The target is a phasin protein from Desulfoluna: MNQAFTDMMKGFDVWKSWDMSKNMEMFNTSDAARMGVRFIDFQKSAFNTTFDTMLKMQEQSQKVTTAFMAGNKGIPDSGRAFLDEWQAQLTSNQNEFRKYITDHYDRLIDMLEPKDKK

The starting binder is a nanobody, numbered sequentially along its chain: QVQLVESGGGLVQPRGSLRLSCAASGFDISYFRMSWYRQAPGKEREMVSTISRYGYIINYSDSVKGRFTISRDNAKNTVYLHMNSLKPEDTAVYYCNAYRDGENPWGQGTQVTVSS

Folding the sequences together gives this model.
Amino acid sequence: MNQAFTDMMKGFDVWKSWDMSKNMEMFNTSDAARMGVRFIDFQKSAFNTTFDTMLKMQEQSQKVTTAFMAGNKGIPDSGRAFLDEWQAQLTSNQNEFRKYITDHYDRLIDMLEPKDKK
Amino acid sequence: QVQLVESGGGLVQPRGSLRLSCAASGFDISYFRMSWYRQAPGKEREMVSTISRYGYIINYSDSVKGRFTISRDNAKNTVYLHMNSLKPEDTAVYYCNAYRDGENPWGQGTQVTVSS
Repeated sequence: MNQAFTDMMKGFDVWKSWDMSKNMEMFNTSDAARMGVRFIDFQKSAFNTTFDTMLKMQEQSQKVTTAFMAGNKGIPDSGRAFLDEWQAQLTSNQNEFRKYITDHYDRLIDMLEPKDKK
Repeated sequence: QVQLVESGGGLVQPRGSLRLSCAASGFDISYFRMSWYRQAPGKEREMVSTISRYGYIINYSDSVKGRFTISRDNAKNTVYLHMNSLKPEDTAVYYCNAYRDGENPWGQGTQVTVSS
């Protein structure tokens, strides 16, 4: 028997020493629900981190725009006021969308959280 | 120092109202299911209300349903129990409880007495 087969048999032996029935019983307990909650918490965290990054980049772009408009005498006050209001409304709408999404994650977490006091 | 401190109990007349507060210190209740329990003299401690981590799942015992309202303010690290239409049978020590996997702190309790 060659080395590749011997290596495969070593891997198979490690697998056989693992107690399948005991591990399956643990998997069917509240441990699965706890792991599911941790995965959803991670997804929510990843979503929030991406969203925070996007909003920070948008804020920096708005600062550059404000500085440009402050240095440019050809832009009327009414145009600056309109842009400021539009940017505020955009940020408000973006935060409402973020809350809509995170509320769905939070509802799922509430539904999956273990109920037993043990 | 993990601690839950109940407050707002006292003596109240029937059909009156009270608001109980449970302030947590040393830990963040935003990771916990919060509950109110009560224990009347000579009786076992019983569940009054529970509220899930994010507040989407709320349960009440049948004896208080429609009269009591549980709420949480995770930013203030505090849970509330609004008790309306109080009855003499609501007289008990009310306990605040926090639960998550492996952790189950309790408060010291606050006395609520409804005079007849």

All structures and binding outcomes here come from computer prediction, and none has been measured.

## Round 1: S35N and Y56R

The binder's Ser35, in CDR1, only grazes the target's Lys117, while Tyr56, in CDR2, rests against the target's Asp106, Arg107 and Asp110. Incorporating S35N and Y56R is predicted to reduce affinity sharply, so the starting design remains the running best. The variant has no reliable pose. An arginine beside the target's Arg107 may be repelled, but the two substitutions cannot be judged separately.

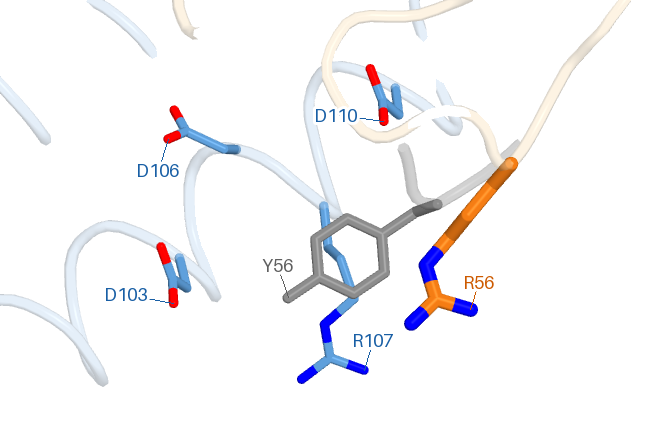
Y56R near the target's Asp106, Arg107 and Asp110, with the old side chain gray, the new one orange and target residues blue. Each close-up shows one of several predicted models, with close polar atoms joined by dashes; the description keeps to bonds found in a majority of the models.

## Round 2: Y54D and Y99D

Tyr54, in CDR2, hydrogen-bonds to the target's Lys44 and lies against Asp106, Ile109 and Asp110. Tyr99, in CDR3, contacts the target's Asp116, Lys117 and Lys118. Under Y54D and Y99D, the modelled interface becomes far weaker, and the pair is dropped. No convincing pose emerges, plausibly because two broad rings give way to short acids near target aspartates.

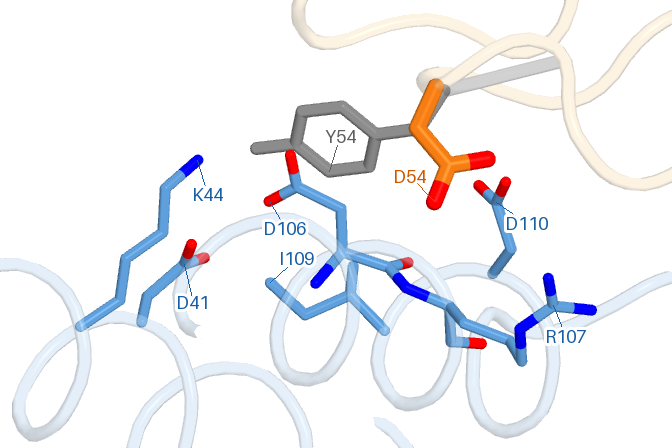
Y54D laid onto the earlier pose, near the target's Lys44, Asp106, Ile109 and Asp110.

## Round 3: Y54V

This substitution puts valine in place of the ring that touches the target's Lys44, Asp106, Ile109 and Asp110. The predicted interaction between the target and the Y54V variant suffers badly, and tyrosine stays. The binder's placement is uncertain. Valine is hydrophobic, but probably too short to cover the same surface.

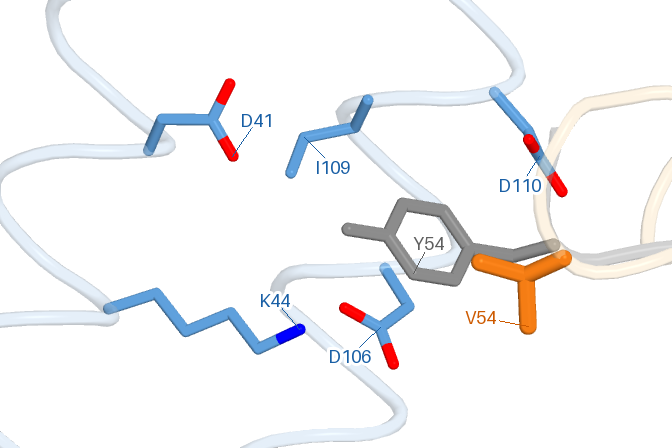
Y54V laid onto the earlier pose, beside the target's Lys44, Asp106, Ile109 and Asp110.

## Round 4: Y54D

Aspartate now replaces Tyr54 on its own, at the same patch around the target's Ile109. In this model, Y54D appears to leave the binder much worse at binding the target, so it is discarded. There is no dependable pose, and this substitution alone could account for round 2. Lost packing and a negative charge near the target's Asp106 and Asp110 likely outweigh any attraction to Lys44.

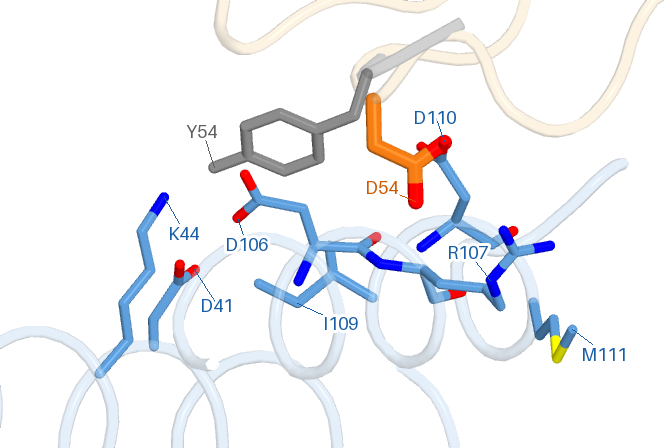
Y54D laid onto the earlier pose, among the target's Lys44, Asp106, Arg107 and Asp110.

## Round 5: S52D

Ser52, in CDR2, sits against the target's Asp110 and hydrogen-bonds to it. Incorporating S52D is expected to cut affinity steeply, and serine is retained. The complex has no clear arrangement. The likely reason is that a hydrogen-bond donor becomes an acid facing another acid.

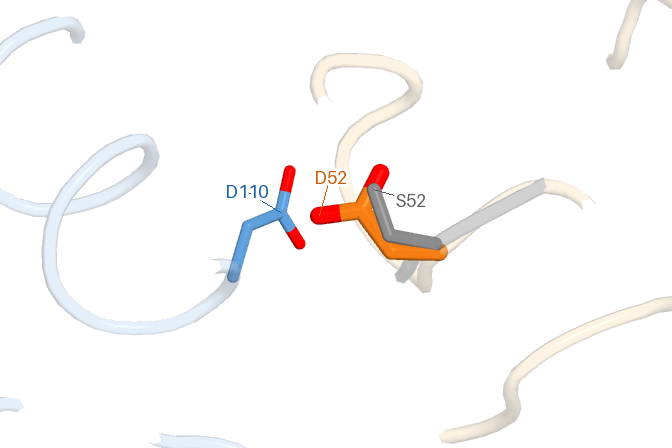
S52D laid onto the earlier pose, next to the target's Asp110.

## Round 6: S52Q and Y99R

These substitutions replace the serine bonded to the target's Asp110 and the tyrosine lying along its Asp116 and Lys117. Under S52Q and Y99R, the computed interface becomes weaker, and neither is kept. The pose is again unresolved. Glutamine may be too long for the serine's place, or arginine may be unwelcome near the target's terminal lysines.

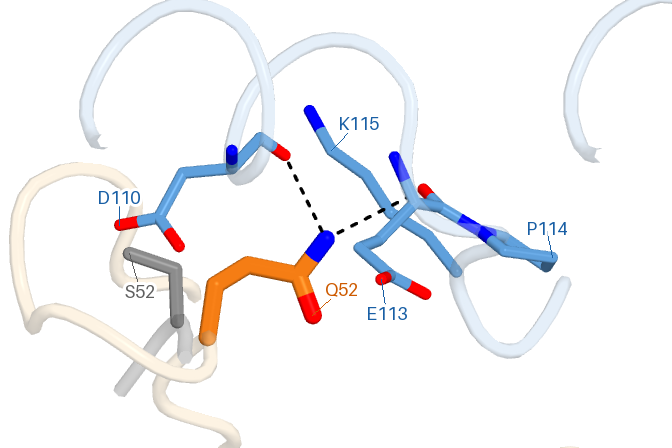
S52Q with the target's Asp110, Glu113, Pro114 and Lys115.

## Round 7: S52H and Y54I

Ser52 and Tyr54 both touch the target's Asp110, and the tyrosine also reaches Lys44, Asp106 and Ile109. The interaction between the target and the variant carrying S52H and Y54I is predicted to suffer heavily, leaving the running best unchanged. No trustworthy pose appears. Histidine may crowd Asp110, while isoleucine lacks the flat face of a ring.

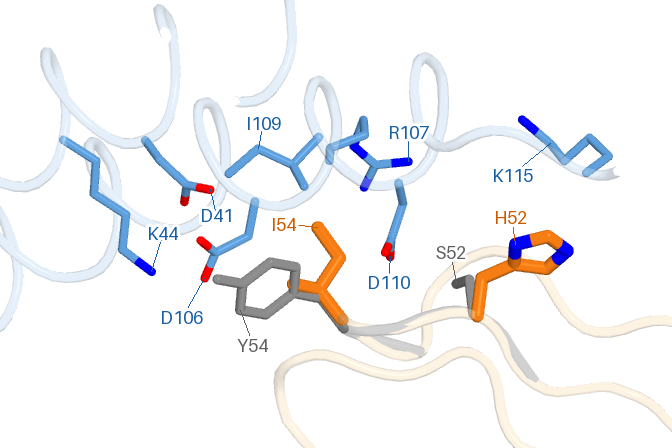
Y54I and S52H laid onto the earlier pose, near the target's Lys44, Asp106, Ile109 and Asp110.

## Round 8: R33N and Y54L

Arg33, in CDR1, hydrogen-bonds to the target backbone at Pro114 and Lys115, though it also sits near the like-charged Lys117. Tyr54 covers the patch around the target's Ile109. In this model, R33N with Y54L appears to leave the binder far worse at binding, and both are set aside. With no settled pose, the cause is uncertain, but asparagine probably cannot reach that backbone, and leucine may be a poor stand-in for the ring.

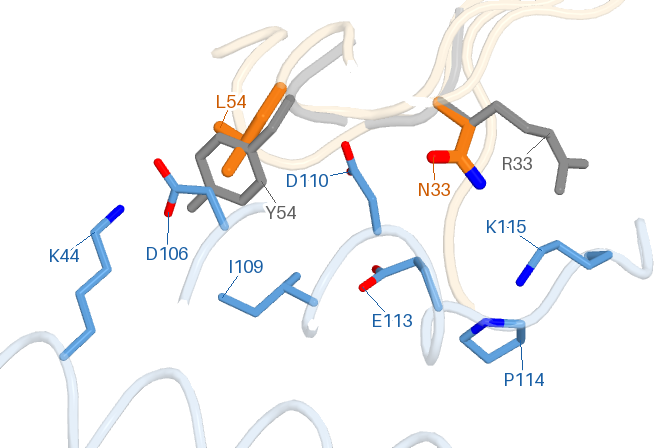
Y54L and R33N laid onto the earlier pose, with the target's Ile109, Asp110, Pro114 and Lys115.

## Round 9: I29F and N104E

Ile29, in CDR1, makes no lasting contact with the target, and Asn104, in CDR3, just brushes the target's Lys117. Incorporating I29F and N104E is predicted to boost affinity, and this becomes the running best. Neither new residue holds a steady contact, although the binder's Arg53 gains a salt bridge to the target's Glu113. The effect may be indirect, and the contacts do not show which substitution is responsible.

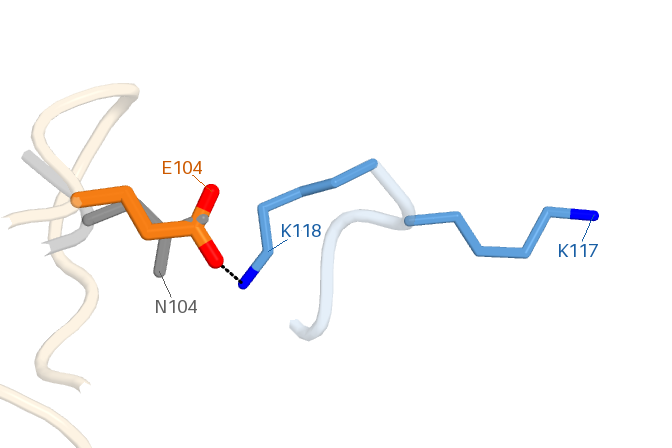
N104E with the target's Lys117 and Lys118.

## Round 10: Y54K and E104D

Tyr54 still hydrogen-bonds to the target's Lys44 and packs beside it, while Glu104 has no regular partner. Under Y54K and E104D, the modelled interface becomes weaker, so the pair is not adopted. Lys54 keeps the packing against Asp106, Ile109 and Asp110, and Asp104 makes no steady contact. The new positive charge close to Lys44 is a likely cost, though the shorter acid could also matter.

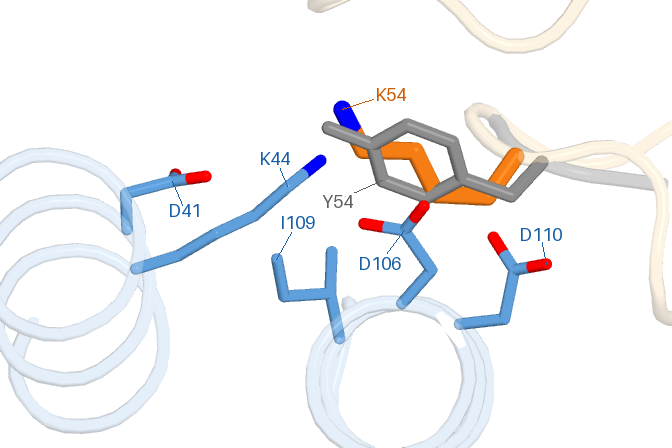
Y54K among the target's Lys44, Asp106, Ile109 and Asp110.

## Round 11: I57V

Ile57, in CDR2, leans on the target's Asp110 and Met111. The predicted interaction between the target and the I57V variant benefits, making it the running best. Valine touches the same two residues, while the binder's Asp101 stops packing against the target's Arg34. The smaller side chain may fit more comfortably, but the contacts do not explain the gain.

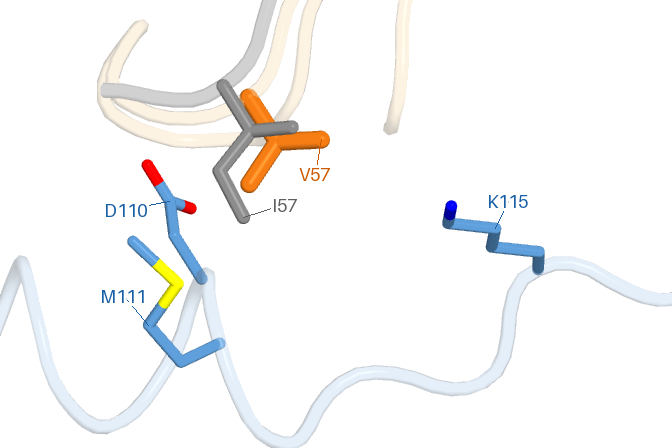
I57V beside the target's Asp110, Met111 and Lys115.

## Round 12: S52R and R53N

Ser52 bonds to the target's Asp110. Its CDR2 neighbour Arg53 forms salt bridges with the target's Asp41 and Glu113 and packs against Ile109. In this model, S52R with R53N appears to leave the binder much worse at binding, and the pair is rejected. Both new residues contact Asp110 and Glu113, but the salt bridges and Ile109 packing at position 53 vanish, as do two hydrogen bonds to the backbone of the target's tail. Moving the arginine along by one position apparently cannot replace its reach to Asp41.

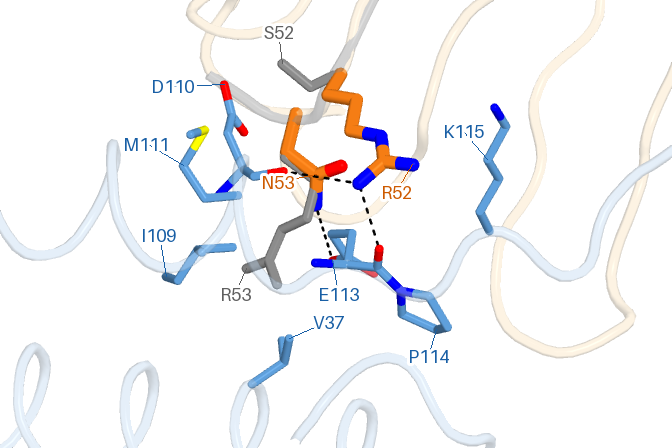
R53N and S52R near the target's Ile109, Asp110 and Glu113.

## Round 13: Y54S and Y56T

Together, Tyr54 and Tyr56 cover the target's Asp106, Arg107, Ile109 and Asp110. Incorporating Y54S and Y56T is predicted to reduce affinity greatly, so both tyrosines remain. No credible pose is found. Each replacement keeps a hydroxyl, which suggests that the missing ring surface matters more.

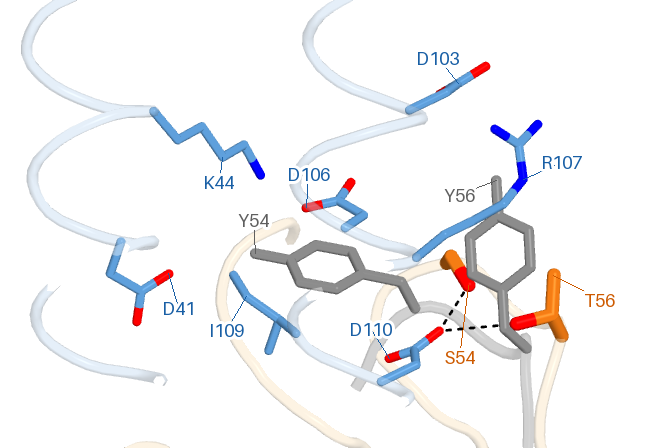
Y54S and Y56T with the target's Asp106, Arg107, Ile109 and Asp110.

## Round 14: Y54F and D101E

Tyr54 hydrogen-bonds to the target's Lys44 and packs around Ile109, while Asp101, in CDR3, forms salt bridges with the target's Arg34 and Arg38. Under Y54F and D101E, the computed interface becomes stronger, giving a new running best. Phe54 gives up the Lys44 bond but preserves the packing, so the hydroxyl seems dispensable. Glu101 keeps Arg38 and trades Arg34 for the target's Lys118, perhaps thanks to its longer reach. Either substitution could supply the gain.

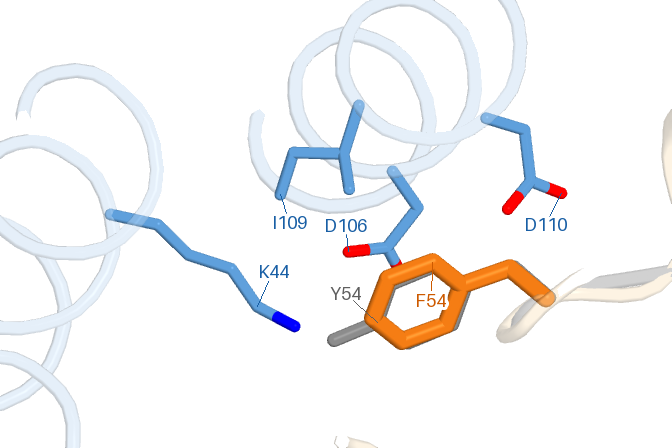
Y54F near the target's Lys44, Asp106, Ile109 and Asp110, with the old binder laid onto the new pose.

## Round 15: R100K

Arg100, in CDR3, touches the target's Gln3 and forms a salt bridge with Asp7. The predicted interaction between the target and the R100K variant is essentially unaffected, and arginine stays. Lysine holds neither contact consistently, which suggests that they contribute little.

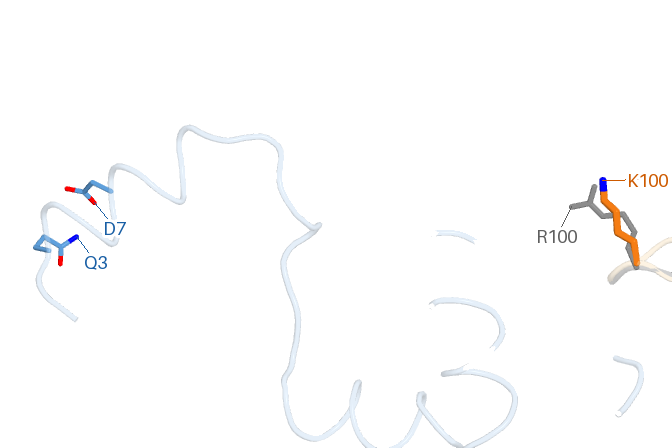
R100K with the target's Gln3 and Asp7.

## Round 16: S52T

Threonine adds a methyl group to the serine that hydrogen-bonds to the target's Asp110. In this model, S52T appears to leave the binder about as good at binding as before, so the running best stands. Thr52 keeps both the bond and the packing. A small side chain with a hydroxyl seems to be what suits this spot.

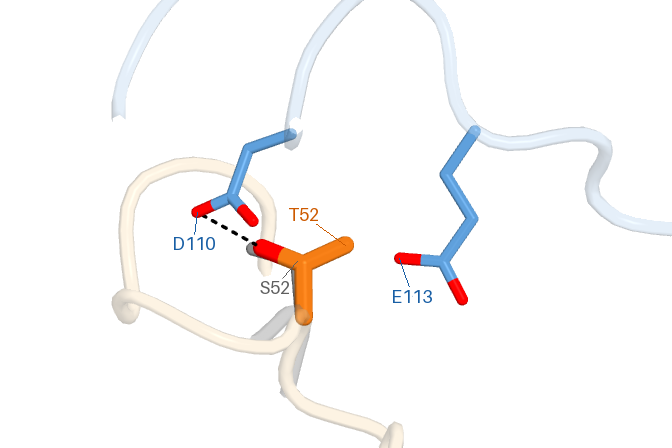
S52T beside the target's Asp110 and Glu113.

## Round 17: Y31I and E104T

In the running best, Tyr31 of CDR1 lies against the target's Gln3, Ala4 and Asp41 and hydrogen-bonds to the Ala4 backbone. Glu104 now forms a salt bridge with the target's Lys117. Incorporating Y31I and E104T is expected to lower affinity severely, and neither is carried forward. Both positions lose steady contact, and the binder's Arg33 and Tyr99 lose bonds to the target's tail. Removing a ring and a charge probably loosens two separate holds, in unknown proportions.

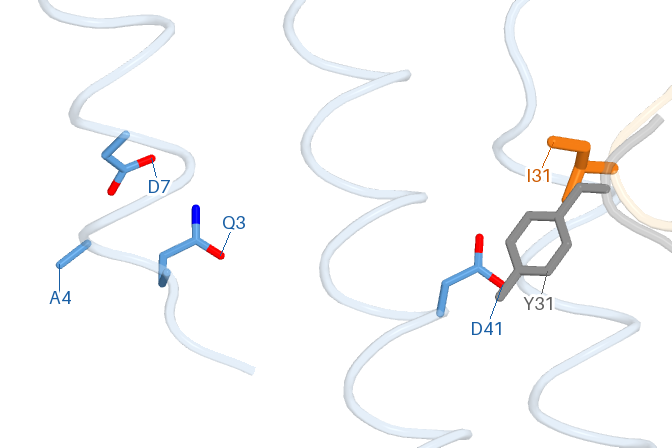
Y31I with the target's Gln3, Ala4, Asp7 and Asp41.

## Round 18: Y99H

Tyr99 rests on the target's Lys117 and hydrogen-bonds to the Lys118 backbone. Under Y99H, the modelled interface becomes weaker, so tyrosine is kept. Histidine bonds to the target's Asp116 instead, and the binder's Arg33 loses both of its backbone hydrogen bonds. The larger ring may hold the tail where neighbouring residues can reach it.

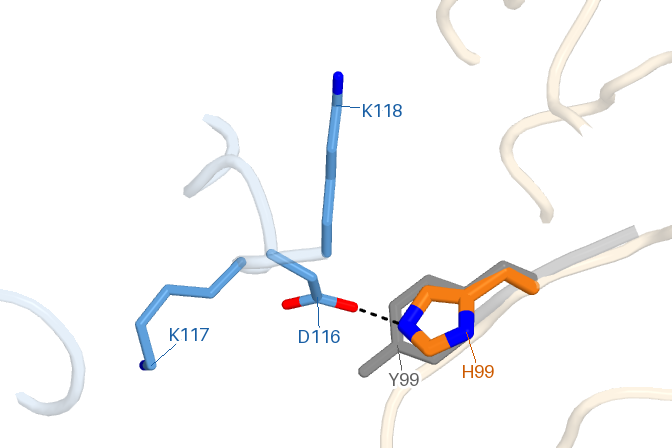
Y99H near the target's Asp116, Lys117 and Lys118.

## Round 19: R53K and F54A

Arg53 bridges the target's Asp41 and Glu113, and Phe54 covers Asp106, Ile109 and Asp110. The predicted interaction between the target and the variant with R53K and F54A suffers greatly, and both are dropped. Lys53 retains only the Glu113 salt bridge, while Ala54 keeps just its Asp106 packing and backbone bond to Asp110. Neither touches Ile109, a loss that probably contributes.

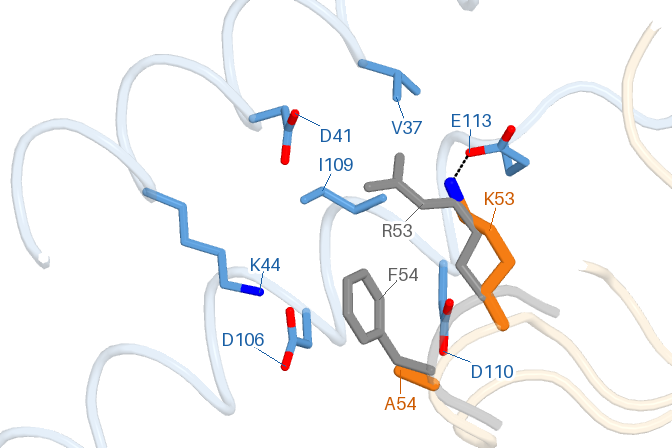
R53K and F54A with the target's Asp41, Asp106, Ile109, Asp110 and Glu113.

## What the predictions favor

The overall best design comes from round 14 and carries I29F, Y54F, I57V, D101E and N104E: QVQLVESGGGLVQPRGSLRLSCAASGFDFSYFRMSWYRQAPGKEREMVSTISRFGYVINYSDSVKGRFTISRDNAKNTVYLHMNSLKPEDTAVYYCNAYREGEEPWGQGTQVTVSS

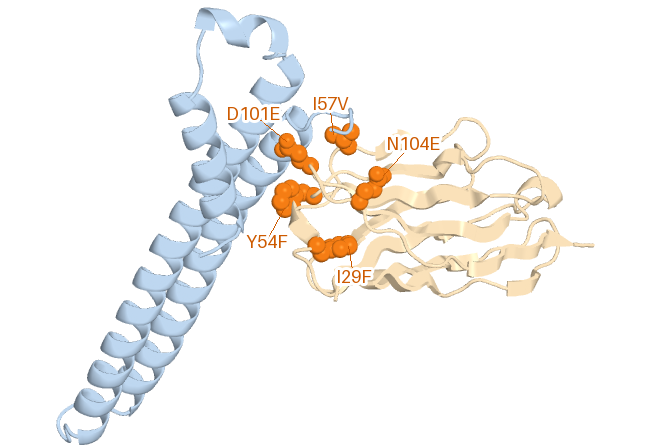
The final complex, with the target pale blue, the binder pale orange and side chains that differ from the start as orange spheres.

This design is predicted to bind far better than the start, with moderate confidence in its interface. The centre of that interface is CDR2, whose backbone at positions 53 to 56 hydrogen-bonds to the target's Asp110. Here the predictions favor serine or threonine at 52, arginine at 53 to span Asp41 and Glu113, an aromatic ring at 54, and valine over isoleucine at 57. Tyr56 adds packing, though it is never changed alone.

Around this centre, the favored binder keeps Tyr31 against the target's N-terminal residues, with Arg33 and Tyr99 holding its C-terminal tail. Glutamates at 101 and 104 complement the target's Arg38, Lys117 and Lys118, although their individual contributions, like that of Phe29, are unresolved. Position 100 accepts arginine or lysine.

The predictions argue most clearly against acids at 52 or 54 near the target's Asp110, and against shrinking the rings at 54 and 99. Bulky residues at 52 and lysine at 54 also look unfavorable, though that evidence comes only from paired substitutions.